Interface mutations in a minibinder for a DUF86 protein

The target is a DUF86 domain-containing protein from Cyanophyceae.

Target sequence: MKRSLKDSLRDILKYATIIQEQTMNLSFEEFEENEERILSVMMSFAIIGEASKNIPDEFRCLYPQMEWRKMTGMRDKIVHDYSQVRLITLWNTSQENIPSLIVKMQAIITSLE

Starting binder sequence: SREERIFEIAKKAGDKFVEIADKNGYDTPEEQYVLLAELLSEAKPQLAKKDKLEFLRLLVFLFLKWYFKKLKEK

Modelled complex:
């Protein structure tokens, strides 16, 4: 499948927003007991990473502040090494990285409109 | 074994997902999530509490295998 650059950027924003919604206002203990939220968060991270891989290297170089390698690395772990996926890693990434990703991605998308 | 049982439950759910998604043209991640959540609900009575995470990992892995295959076909 070939996706437009804008479609890939919008997917990243959309699924980052879903991750934030699924993990905000929870403790880690509440998250780890909620199978539906875990499912949604894992799916969203994998989709974000795939969308990031589809963005051309020349475009990614314009935005070195974006954690492109972390996004693709998380997807690769989920796809290739699922037994090593830890809930605490998903949780920490959702709490520490997702809010800024949303802000940065929205700014990028707005600049291309 | 415990691992084999979890895998078989996850495989059954994953095979059912593929059958339904292919037949009905579930093309959006939202549609795919709803179906996966339903299959998770159907599988939960077969799973001990301690087995849930391993099941979720396998279910997502099987989903992603299908998802990336579909992306390449388009």

All structures and binding outcomes here are predictions drawn from modelled interfaces, not measurements.

1. Leu71→Lys, in the binder's third helix, leaves predicted affinity about level, so the starting design remains the baseline. The leucine rests against target Glu50, but the lysine does not pair with that acid. It lies against target Arg3 instead, close to a like charge, at no evident net cost.

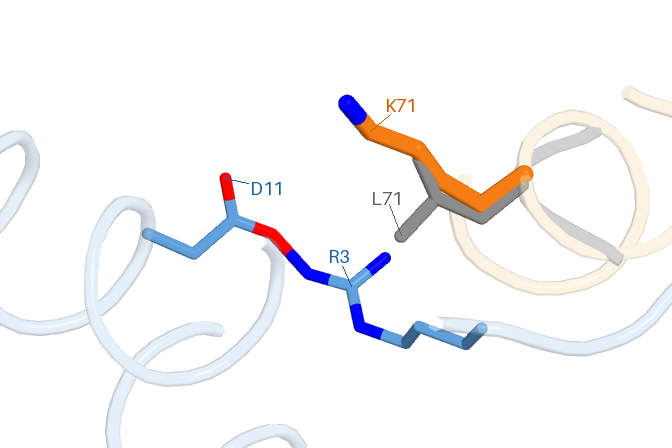
Leu71→Lys near target Arg3 and Asp11, with the old binder laid onto the new pose, the old side chain gray, the new one orange and target residues blue. These views use one predicted model apiece and draw its polar contacts as dashes; the discussion ignores those that don't recur across predictions.

2. With Leu58→Ile, also in helix 3, the modelled interface is essentially as good as before, and the baseline stays. Both side chains touch target Tyr82, whose ring apparently accepts either hydrophobic shape.

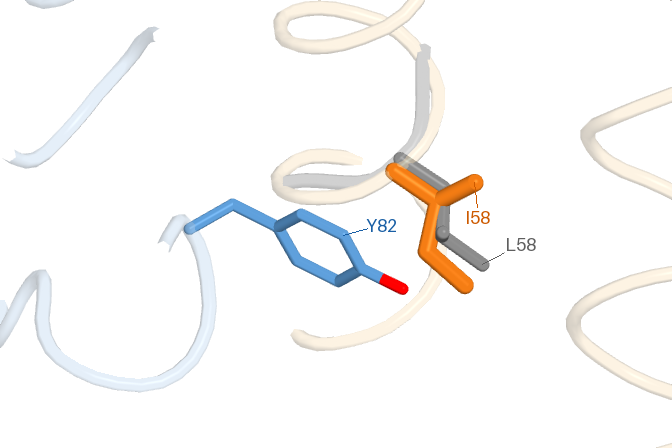
Leu58→Ile beside target Tyr82.

3. Glu30→Tyr, in helix 2, makes little difference to predicted affinity and is not kept. The glutamate forms a salt bridge with target Lys14, while the tyrosine finds no lasting partner. Contacts shift elsewhere, including a new hydrogen bond from binder Arg57 to the backbone of target Tyr82, which may offset the loss.

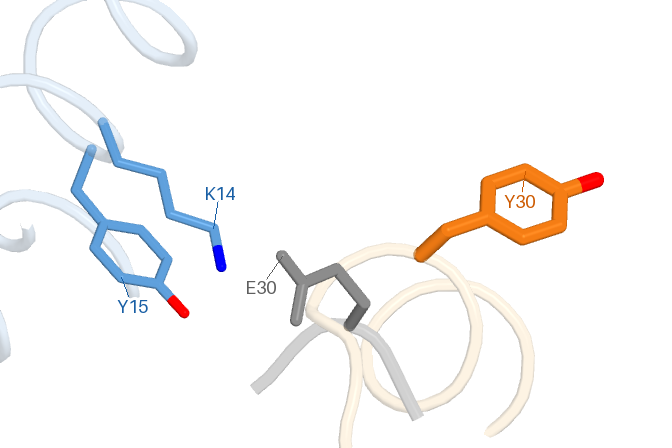
Glu30→Tyr with target Lys14 and Tyr15.

4. Leu40→Arg is predicted to destabilize the complex and is dropped. This helix 2 leucine lies against target Glu35 and Glu36, so a positive charge might seem a natural fit. The arginine variant cannot be placed reliably, however, which leaves the cause uncertain. The position may need compact nonpolar packing against the glutamates' carbon atoms.

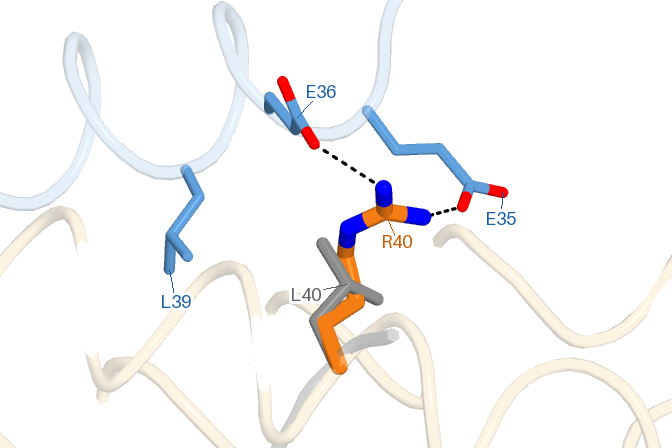
Leu40→Arg with target Glu35, Glu36 and Leu39.

5. After Arg57→Ile in helix 3, predicted affinity falls, and the baseline keeps its arginine. That residue leans on target Tyr82 and hydrogen bonds to the backbone of target Val85. An isoleucine side chain cannot donate such a bond, but the variant has no dependable binding geometry from which to confirm a cause.

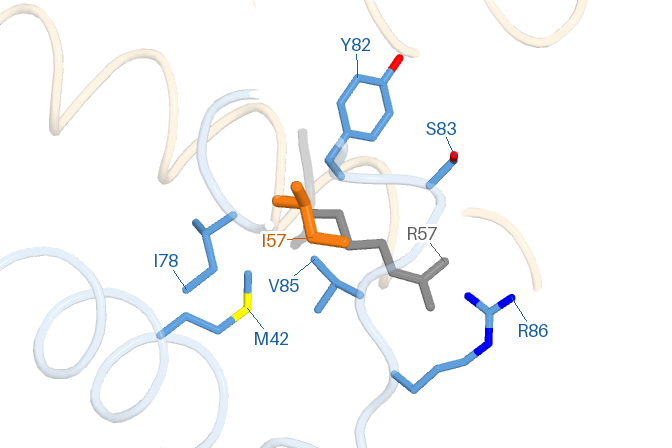
Arg57→Ile with target Met42, Tyr82, Val85 and their neighbours.

6. Ser41→Arg is predicted to stabilize the complex, and this variant becomes the baseline. The helix 2 serine has no consistent contact with the target, whereas the longer arginine reaches target Glu36 and forms a salt bridge. The likely difference from round 4 is that the charge is added at an unused position, with binder Leu40 still in place.

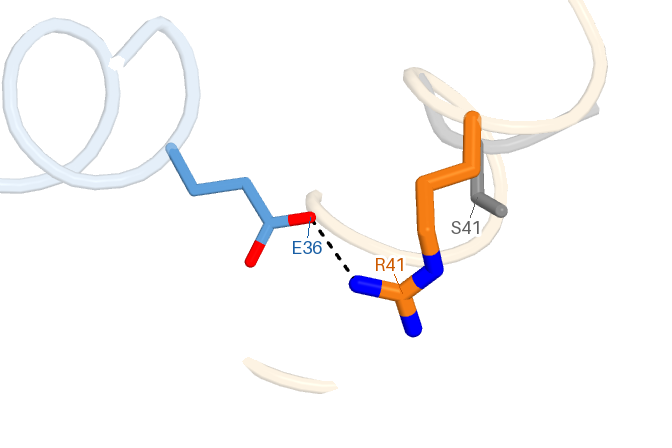
Ser41→Arg beside target Glu36.

7. With Leu40→Lys, the modelled interface deteriorates sharply, so the leucine stays. Its packing against target Glu35 and Glu36 gives way to a complex that cannot be modelled with confidence. Both basic replacements fare poorly, suggesting that nearby acids do not make up for losing a hydrophobic side chain here.

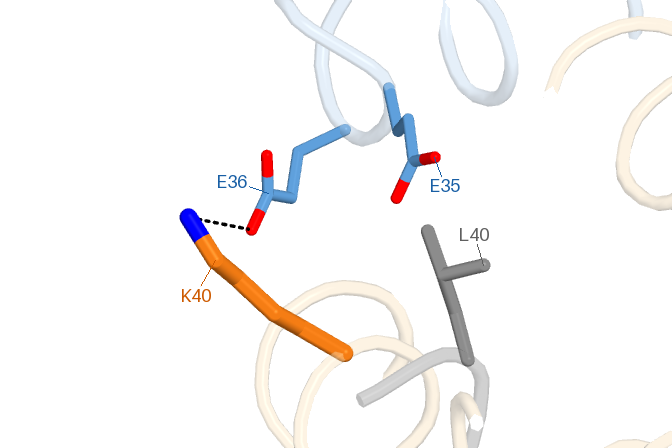
Leu40→Lys with target Glu35 and Glu36.

8. Leu36→Tyr, in helix 2, lowers predicted affinity steeply and is discarded. The leucine sits against target Met43, a good nonpolar match. No trustworthy arrangement emerges for the tyrosine variant; perhaps the larger ring and its hydroxyl cannot be accommodated.

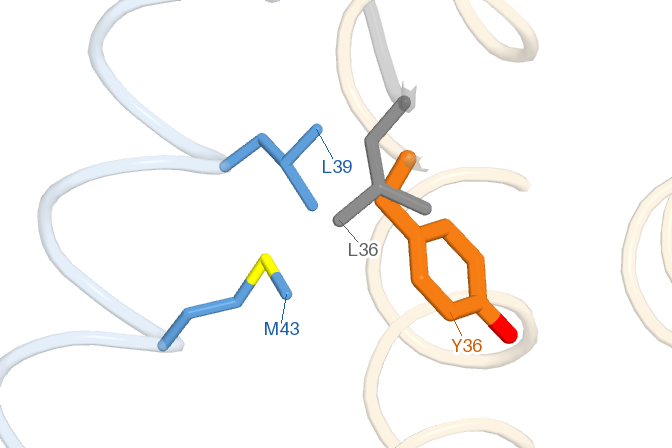
Leu36→Tyr with target Leu39 and Met43.

9. Arg57→Thr/Leu58→Lys has no appreciable effect on predicted affinity, and neither mutation is retained. Threonine keeps contact with target Met42 and Tyr82 but loses the arginine's hydrogen bonds to the target backbone, while lysine only grazes Tyr82. A new hydrogen bond from binder Glu54 to that tyrosine may compensate. Arginine is thus not indispensable at position 57, at least in this pairing.

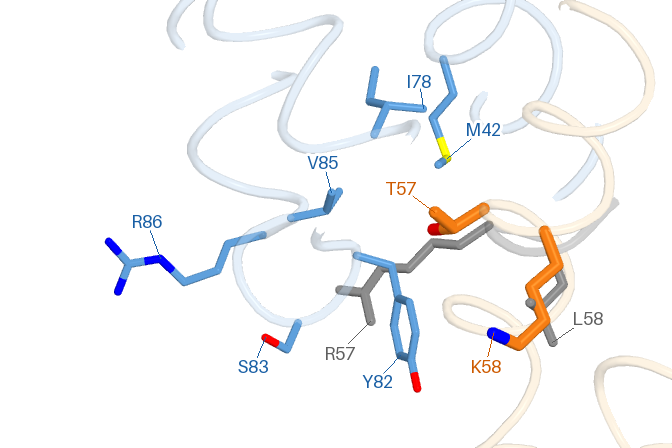
Arg57→Thr/Leu58→Lys with target Met42, Tyr82, Val85 and their neighbours.

10. On making Phe68→Gln in helix 3, predicted affinity rises, and the mutation joins the baseline. Phenylalanine merely rests against target Glu50; glutamine keeps that contact and adds a hydrogen bond. An amide plausibly suits the carboxylate better than a nonpolar ring does. Elsewhere, binder Glu30 regains a salt bridge to target Lys14, lost in round 6, and hydrogen bonds to target Tyr15.

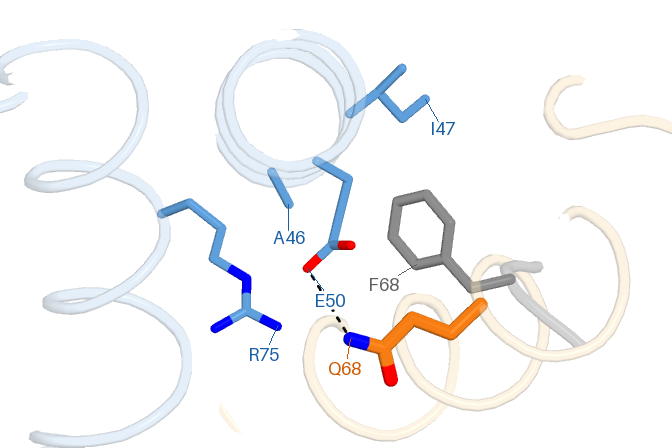
Phe68→Gln with target Ala46, Ile47, Glu50 and Arg75.

11. Leu56→Gln is predicted to destabilize the complex severely and is rejected. This helix 3 leucine nestles among target Ile38, Leu39 and Met42. Glutamine holds on to Leu39 alone among these, though it hydrogen bonds to the backbone of target Glu35. The bond appears to be poor compensation for putting a polar group on a hydrophobic patch.

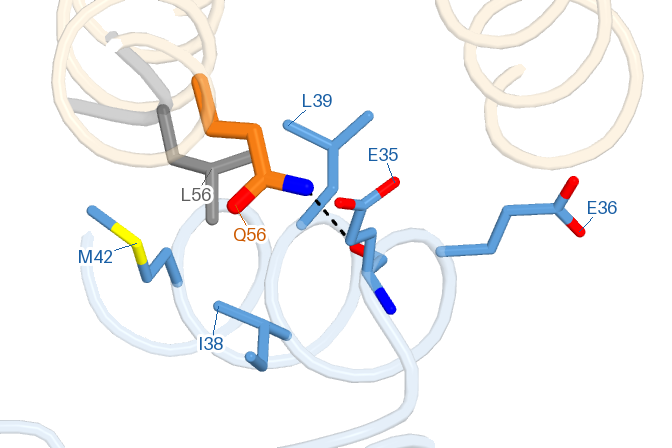
Leu56→Gln with target Glu35, Glu36, Ile38, Leu39 and Met42.

12. Under Lys74→Asn, at the binder's C-terminus, predicted affinity holds steady and the baseline is unchanged. The lysine's backbone hydrogen bonds to the backbone of target Met1 and Lys2, which the asparagine only brushes. This meeting of chain ends seems to contribute little.

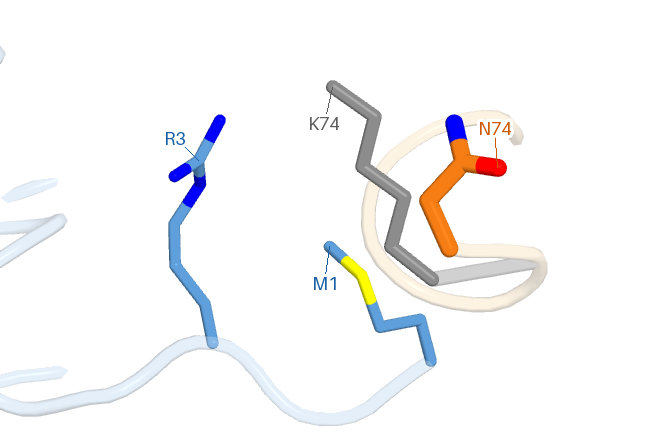
Lys74→Asn near target Met1 and Arg3.

13. Arg57→Asp makes the modelled interface deteriorate and is set aside. Aspartate gains a salt bridge with target Arg86 but gives up the arginine's contacts with target Met42 and Val85. The tolerated threonine of round 9 still touches Met42, so packing may matter more here than an extra charge pair, although the isoleucine result shows that hydrophobicity alone is not enough.

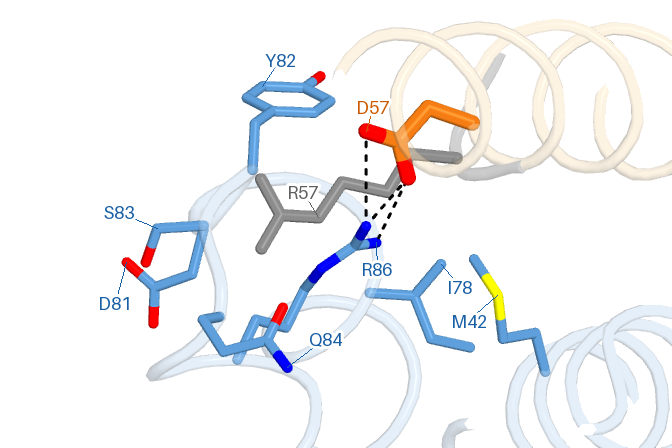
Arg57→Asp with target Met42, Tyr82, Arg86 and their neighbours.

14. With Glu30→Leu, predicted affinity falls, and the glutamate is retained. Leucine makes no persistent target contact, forfeiting the salt bridge to target Lys14 and the hydrogen bond to target Tyr15. Tyrosine may be tolerated in round 3 because that baseline lacks the Tyr15 bond and has less to lose.

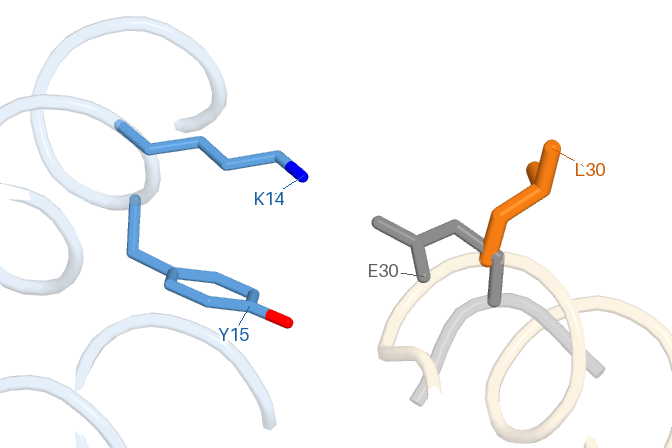
Glu30→Leu with target Lys14 and Tyr15.

15. Arg41→Asp/Leu56→Val is predicted to destabilize the complex greatly, so neither mutation goes forward. Aspartate loses the salt bridge to target Glu36 and adds negative charge near an acidic surface. The shorter valine still touches target Ile38 and Leu39 but no longer reaches Met42. Either change could hurt, and this round cannot separate them.

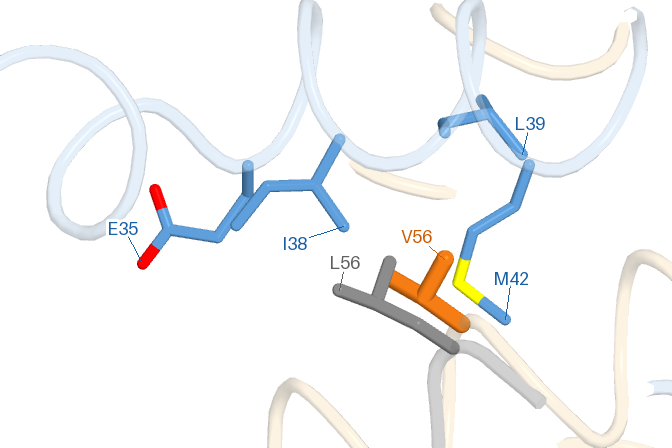
Leu56→Val with target Glu35, Ile38, Leu39 and Met42.

16. With Lys52→Arg/Leu58→Ile, both in helix 3, the modelled interface improves, and the pair enters the baseline. Arginine preserves the lysine's packing and salt bridge with target Glu35, which binder Lys49 now also pairs with. Isoleucine meets target Tyr82, which the leucine no longer steadily touches, and binder Phe61 regains contact with that ring. Leu58→Ile is neutral alone in round 2, but on a different baseline, so neither mutation can take sole credit.

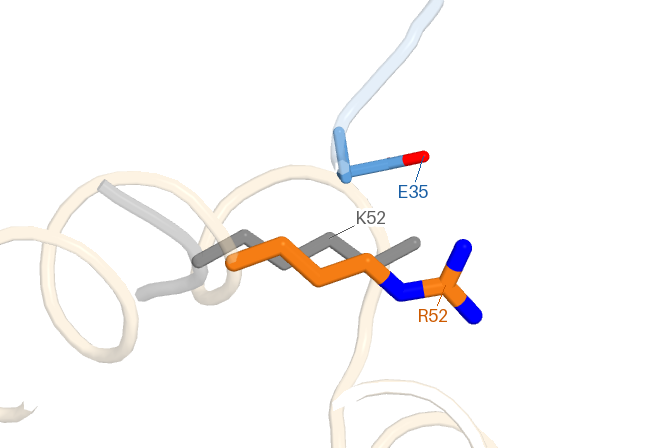
Lys52→Arg beside target Glu35.

17. Phe63→Trp raises predicted affinity and is kept. The helix 3 phenylalanine touches only target Met43, while tryptophan extends across Met43, Ala46 and Ile47. The larger ring probably helps by covering more of this nonpolar face of the target helix without giving up the existing contact.

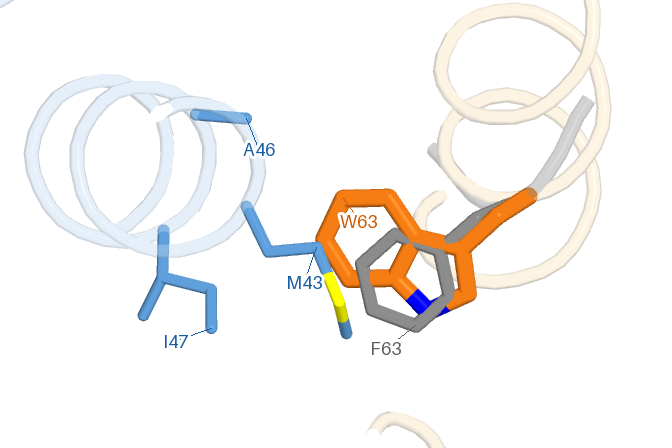
Phe63→Trp with target Met43, Ala46 and Ile47.

The best design overall comes from round 17 and carries Ser41→Arg/Lys52→Arg/Leu58→Ile/Phe63→Trp/Phe68→Gln. Its predicted affinity is far higher than that of the starting binder, and its interface is modelled with confidence.

Final binder sequence: SREERIFEIAKKAGDKFVEIADKNGYDTPEEQYVLLAELLREAKPQLAKKDRLEFLRILVFLWLKWYQKKLKEK

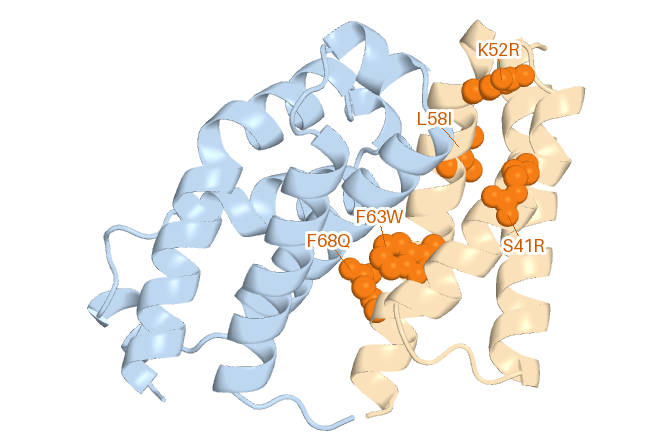
The whole final complex, with the target pale blue, the binder pale orange and the side chains that differ from the start as orange spheres.

The predictions favor a binder whose second and third helices present a closely fitted hydrophobic centre. Leucines at binder positions 36 and 56 cover target Ile38, Leu39 and Met43, and a broad aromatic ring at 63 spreads onto target Ala46 and Ile47. Binder position 40 also favors leucine, despite its acidic neighbours. Binder Val60, Phe61 and Leu64 extend the packing toward target Ile78, Val79 and Tyr82, though no round tests them.

Around that centre, the models favor matched polar groups: binder Arg41 for target Glu36, a basic residue at binder position 52 for target Glu35, binder Gln68 for target Glu50, and binder Glu30 for target Lys14 and Tyr15. Binder Arg57 suits the stretch around target Tyr82 and Val85, while binder positions 58, 71 and 74 tolerate the changes tried. On the binder, the predictions argue against a positive charge at 40, tyrosine at 36, glutamine at 56, isoleucine or aspartate at 57, leucine at 30, and aspartate at 41 combined with valine at 56.